Side-chain replacements in a minibinder against a bacterial cupin

The target was a cupin from an Actinomycetes bacterium, possibly one domain of a larger protein. Its site lay mostly on beta strands, where hydrophobic side chains mixed with tyrosines, histidines and an arginine.

Target sequence: MEITTNKPWGREVLLYQGSGYAVKRIHLNESNQTSLHYHEVKHETILMLKGKLRIEIQESGKVASEIFLASGEHFCISPKIIHRMRSIGEDSIYFEAQTDHLDDVIRISDDFGRN

The 92-residue binder met this surface with its second and fifth helices.

Starting binder sequence: EDEFEELLEEMEDVDLSEEDNVIGMISMVMHAAFPAAGKDNGDEYFEEYSKAIKKGDIKKLLKLLKKFFPKPFDEIIKLLKILLKEVKIYVN

Computed backbone of the complex, before any changes:
């Protein structure tokens, strides 16, 4: 059963809740971005499906960087890595597979004031 | 078991334009679902996994999932069937 959670920047659709993991489809609206945040224990892997996705990344004690994901590319986000996703010019659709820590989010900065 | 054979049949219909996304979804499941199981780049199966990724050998990747994650295997196959349908909707 699909479960949709609306966000100010788009929506998340929970596709599967397995033994110790969950997989979502993320719809990130054109020119919107997620909060800048990290996780204490959650591991995430992103698989790009459609659109143009920018990922801002900062490891502790390192300079912030960015990458762009094209369809079919994946990127792994370890716990405590600060990150933010942003859609460029069109809606982004991607998968997000994560360890079963669905509420593990610590926001640093948020366009919508949820921090 | 029936779900696995159904997935293998569905994989025969994978278009060359979809192949990277299909390989990526299998990789995504392995990288995200099993860090809690202690799997990392130094594990024995990551060498076989890396070779299968480079060759685009989807059937080998699915066999590796069965070999190293037998307990959740049926759940993973059901997930991959869901994700394959999603890939076909959004990539094309």
């Amino acid at each position: 059963m699909e479960i949709t959670t609306n966000k100010p920047w788009g929506r998340e659709v929970l596709l599967y809740q397995g033994s110790g993991y969950a997989v979502k489809r993320i719809h990130l609206n054109e020119s919107n971005q997620t909060s800048l945040h990290y996780h204490e224990v959650k591991h995430e892997t992103i698989l790009m499906l459609k659109g143009k996705l920018r990922i801002e990344i900062q490891e502790s004690g390192k300079v912030a960087s960015e990458i762009f994901l094209a369809s079919g590319e994946h990127f792994c986000i370890s716990p405590k890595i600060i990150h933010r996703m942003r859609s460029i010019g069109e809606d982004s659709i991607y998968f997000e597979a994560q360890t079963d820590h669905l509420d593990d989010v610590i926001r640093i900065s948020d366009d919508f004031g949820r921090n | 078991e029936d779900e696995f054979e159904e997935l293998l049949e569905e994989m025969e219909d994978v278009d060359l334009s979809e192949e990277d996304n299909v390989i990526g979804m299998i990789s995504m499941v392995m990288h995200a679902a099993f860090p809690a199981a202690g799997k990392d780049n130094g594990d024995e199966y990551f060498e076989e996994y890396s070779k299968a990724i480079k060759k685009g050998d989807i059937k080998k990747l699915l066999k590796l999932l069965k070999k190293f994650f037998p307990k959740p295997f049926d759940e993973i196959i059901k997930l991959l069937k869901i994700l394959l349908k999603e890939v076909k909707i959004y990539v094309n």

Every structure and binding outcome described here came from computational prediction, not measurement.

1. The first variant had threonine in place of Asn21, a second-helix residue that hydrogen-bonded to the target's Ser71 and Met48 backbone. The interface was predicted to bind about as well as the starting design, which was kept. Threonine lost both bonds and rested against target Gly72, suggesting that they were dispensable.

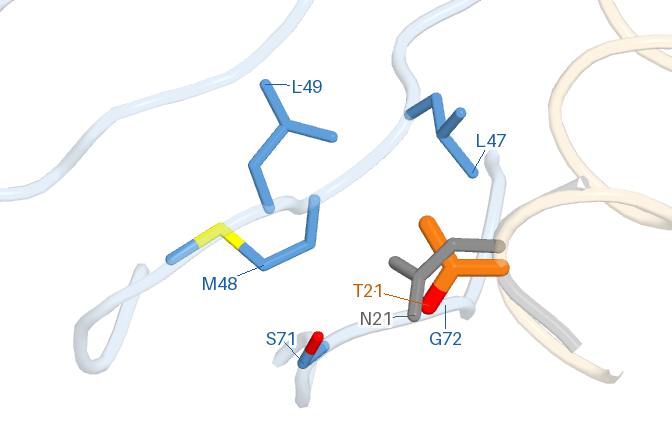
Threonine (orange) in place of Asn21 (gray), with target residues including Met48, Ser71 and Gly72 in blue. The close-ups each come from a single predicted structure, whose polar contacts are dashed; the text goes by what most predictions agree on, which may be fewer bonds.

2. Next came serine in place of fifth-helix Glu75 and leucine in place of loop residue Val91. The glutamate had contacted the target's Tyr16 and Ser19 backbone, and the valine its Leu49. Carrying both, the binder was impaired in predicted binding. Serine hydrogen-bonded to Tyr16 and Ser19, but leucine only grazed Leu49, and binder Val87 left target Phe95. Poorer hydrophobic packing may have outweighed the polar contacts.

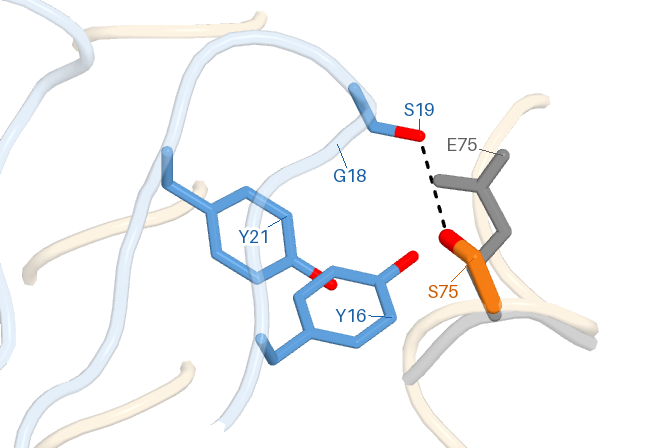
Serine in place of Glu75, beside target Tyr16 and Ser19.

3. Methionine in place of Glu75, the partner of target Tyr16 and Ser19, was combined with valine in place of Ile76, which skimmed target Tyr21. In predicted binding, the pair made the binder inferior to the best design so far. Methionine only brushed those partners, and valine made no lasting contact. The lost hydrogen bond was a plausible cause, though neither replacement was tested alone.

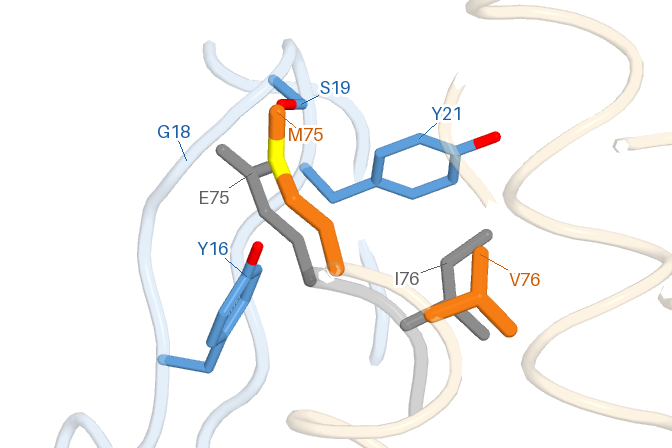
Methionine in place of Glu75 and valine in place of Ile76, near target Tyr16, Ser19 and Tyr21.

4. Tryptophan was tried in place of fifth-helix Glu86, which lay near the target's like-charged Glu2, packed against Leu15 and Phe95, and formed a salt bridge with Arg25. The modeled complex suggested much looser binding. Tryptophan lay against Arg25 and Phe95 but could not pair charges, and the bonds from binder Tyr90 to Arg25 and Asn21 to target Met48 disappeared. The salt bridge apparently mattered more than any repulsion from Glu2.

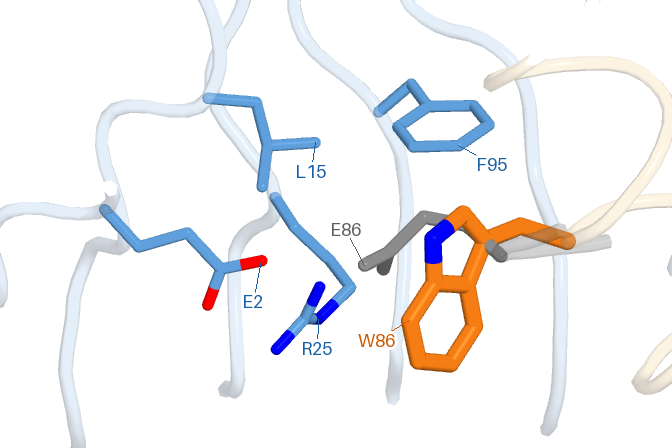
Tryptophan in place of Glu86, with target Glu2, Leu15, Arg25 and Phe95.

5. This variant had asparagine in place of Leu79, which sat on the fifth helix against the target's Tyr16, Tyr21 and Val23. Predicted affinity declined sharply. Asparagine kept the tyrosines but lost Val23, and the second helix's contacts rearranged. A polar amide probably suited this hydrophobic patch poorly.

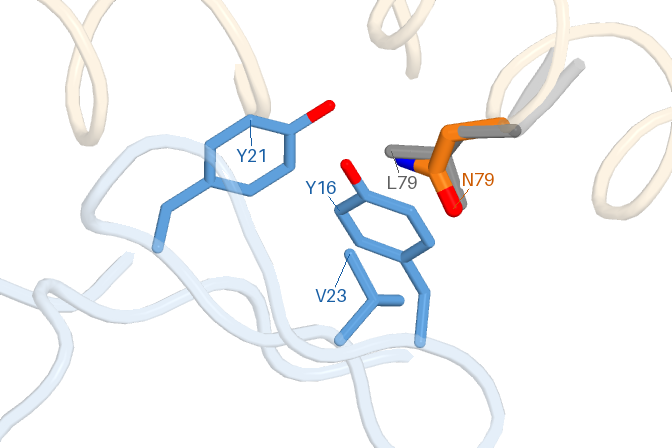
Asparagine in place of Leu79, facing target Tyr16, Tyr21 and Val23.

6. Lysine in place of second-helix Gly24, which scarcely reached the target's Leu47 and Gly72, accompanied serine in place of Glu86, the partner of target Arg25. The interface was predicted to bind worse. Lysine packed against Leu47 and bonded to the Gly72 backbone, while serine kept a hydrogen bond to Arg25. Binder Asn21 and Tyr90 lost their hydrogen bonds, however. The missing charge pair may have contributed, but the effects could not be separated.

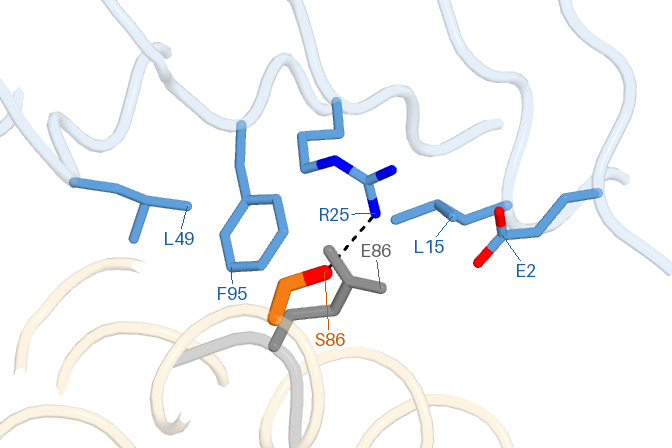
Serine in place of Glu86, near target Arg25 and Phe95.

7. Arginine was put in place of fifth-helix Tyr90, which hydrogen-bonded to the target's Arg25 and packed against it, His27, Leu49 and Ile93. Carrying it, the binder was severely impaired in predicted binding. Arginine retained contact with only Arg25 and Ile93. Losing the ring's broad packing while bringing two positive charges together likely explained the decline.

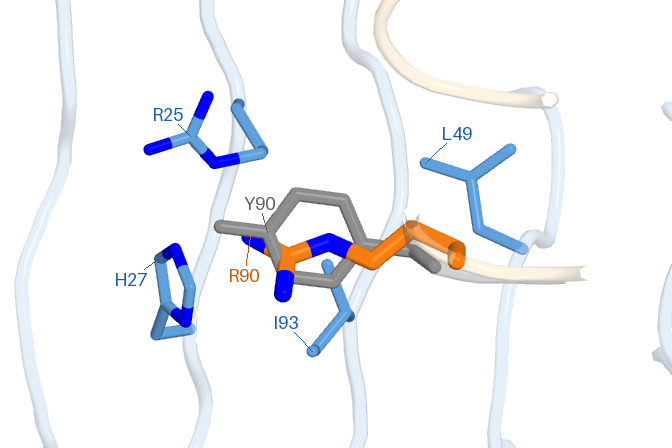
Arginine in place of Tyr90, with target Arg25, His27, Leu49 and Ile93.

8. Histidine was tried in place of second-helix Pro35, which had only a glancing contact with target Thr99. In predicted binding, this made the binder superior, and the variant became the best design so far. Histidine packed against and hydrogen-bonded to target His43. Binder Ala36 also gained the target's Gly20 and Tyr21, and binder Leu83 its Val23. The imidazole seemed to supply reach and polarity that proline lacked.

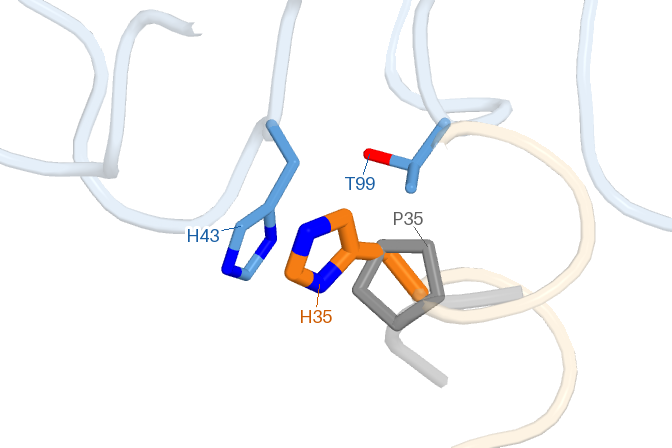
Histidine in place of Pro35, with target His43 and Thr99.

9. On this new background, tyrosine stood in place of Ile89, a fifth-helix residue without steady target contact. The modeled complex suggested essentially unchanged binding, and the replacement was not kept. Tyrosine found no partner either, presumably because the position lay outside the interface.

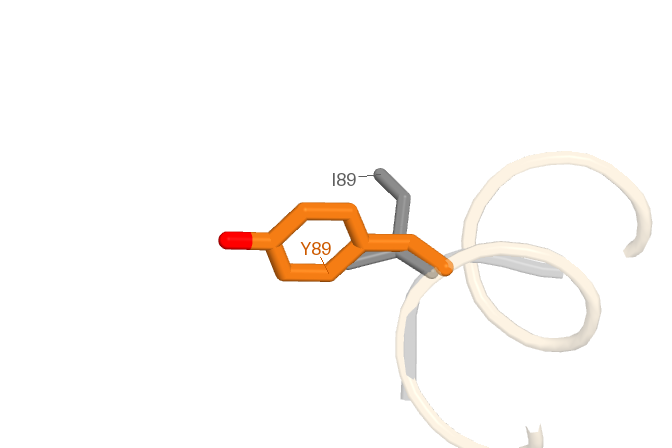
Tyrosine in place of Ile89, with no target residue close enough to draw.

10. Tryptophan in place of Gly24, which skimmed target Leu47, was paired with alanine in place of Glu86, the partner of target Arg25. Predicted affinity fell steeply. Tryptophan packed against the target's Leu47 and His74, while alanine kept only Phe95, and binder Asn21, His31 and Ala36 each lost a contact. The bulky ring may have displaced the second helix, although the salt bridge was also gone.

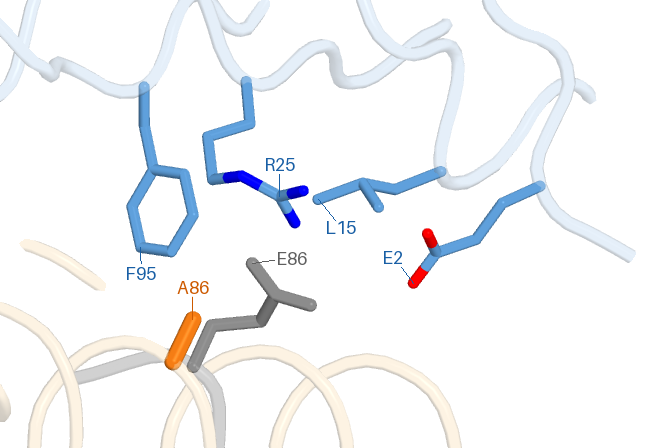
Alanine in place of Glu86, near target Arg25 and Phe95.

11. Glutamate was tried in place of second-helix Asp20, which only just reached target Gly72. The interface was predicted to bind much as before, and aspartate stayed. Glutamate merely brushed the target's Ser71 and Gly72, as expected of a conservative change at the rim. Two packing contacts elsewhere lapsed without evident cost.

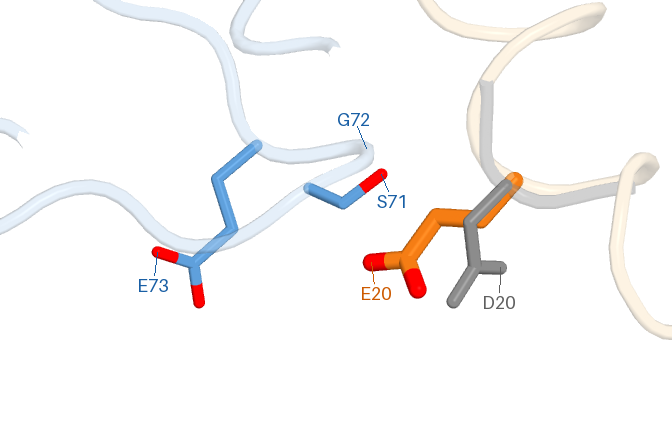
Glutamate in place of Asp20, beside target Ser71, Gly72 and Glu73.

12. The next variant had histidine in place of second-helix Ala36, which nestled against the target's Gly20 and Tyr21. Carrying it, the binder was impaired in predicted binding. Histidine kept Gly20 but not Tyr21, and binder Leu83 lost target Val23. The space probably suited a small side chain.

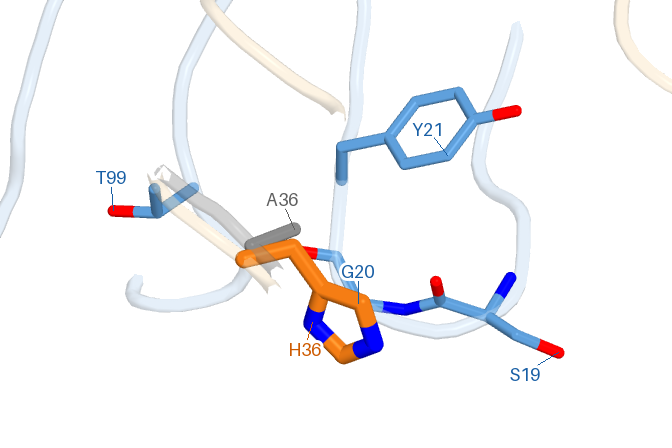
Histidine in place of Ala36, near target Gly20 and Tyr21.

13. Valine in place of second-helix Ala33, which grazed target Tyr21, came with glutamate in place of third-helix Ile53, which had no steady target contact. In predicted binding, the pair made the binder superior, and both were carried forward. Valine packed against Tyr21, while glutamate only skimmed target His74. Binder Glu75 traded a hydrogen bond to target Tyr16 for bonds to Ser19 and Tyr21, and gained contact with Gly18. Fuller packing around Tyr21 was a plausible explanation, though neither replacement was isolated.

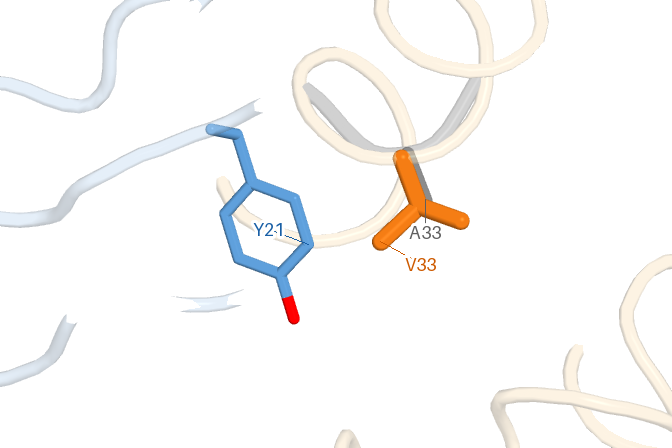
Valine in place of Ala33, beside target Tyr21.

14. Glutamate in place of second-helix Ala32 was combined with alanine in place of fifth-helix Val87; the originals packed against the target's Tyr21 and Phe95, respectively. The modeled complex suggested far looser binding than in the best design so far. Glutamate hydrogen-bonded to the target's His43, Thr45 and Thr99, but alanine scarcely reached Phe95, and binder Ala36 and Glu75 lost contacts. The new bonds perhaps could not repay the cost of burying a charge and thinning the hydrophobic packing.

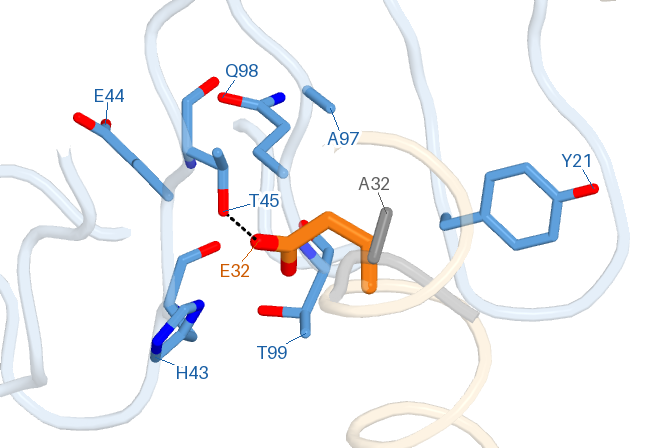
Glutamate in place of Ala32, among target Tyr21, His43, Thr45 and Thr99.

15. Isoleucine was tried in place of fifth-helix Lys78, which lightly touched target Tyr16. Predicted affinity held roughly steady, and lysine was retained. Isoleucine came no more firmly into contact, so its hydrophobicity apparently went unused. Binder Tyr90 lost target Leu49 without a clear penalty.

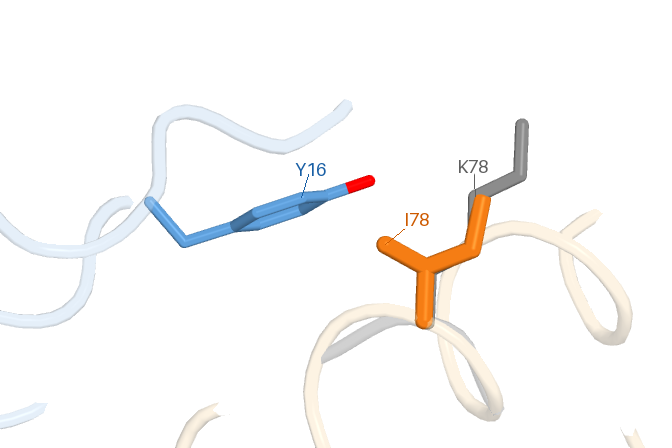
Isoleucine in place of Lys78, near target Tyr16.

16. Lysine in place of Asp20, which grazed target Gly72, accompanied threonine in place of Leu79, which covered the target's Tyr16, Tyr21 and Val23. The interface was predicted to bind about equally well, and neither was adopted. Lysine formed a salt bridge with target Glu73, while threonine kept only Tyr21, now with a hydrogen bond. These new interactions may have offset the lost packing, a compensation that the asparagine variant seemingly lacked.

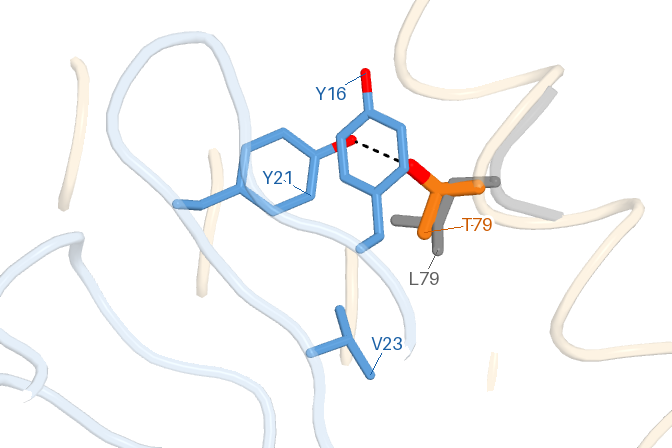
Threonine in place of Leu79, facing target Tyr16, Tyr21 and Val23.

The best design overall was variant 13, with histidine in place of Pro35, valine in place of Ala33 and glutamate in place of Ile53. It was predicted to bind far better than the starting design, with a confidently modeled interface.

Final binder sequence: EDEFEELLEEMEDVDLSEEDNVIGMISMVMHAVFHAAGKDNGDEYFEEYSKAEKKGDIKKLLKLLKKFFPKPFDEIIKLLKILLKEVKIYVN

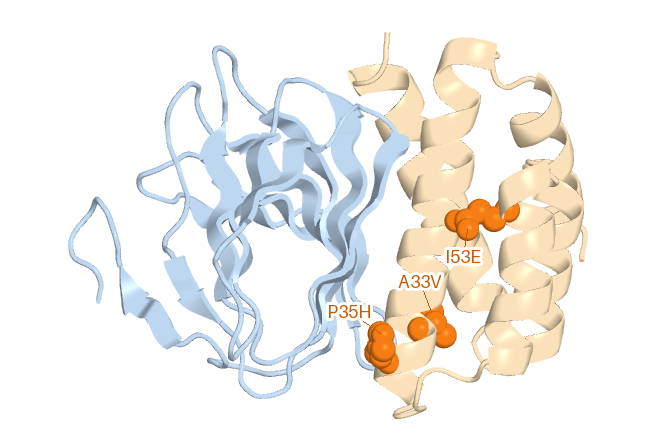
The final complex, with the target pale blue, the binder pale orange and side chains that differ from the start as orange spheres.

For this target, the predictions favored hydrophobic packing bordered by matched polar groups. On the binder's fifth helix, that meant an acid at position 86 and tyrosine at 90 around target Arg25, leucine at 79 over Tyr16, Tyr21 and Val23, and, less certainly, glutamate at 75 beside Ser19. Binder Met28, Leu83 and Val87 covered target Phe95 in the final model. On the second helix, the predictions favored histidine at 35 against target His43, and small nonpolar side chains at 32, 33 and 36 around target Tyr21, although only 36 was tested alone. They disfavored a positive charge beside Arg25, removal of its salt bridge, an amide at 79 and bulk at 36. Binder positions 20, 21, 78 and 89 tolerated the replacements tried but offered no predicted gain.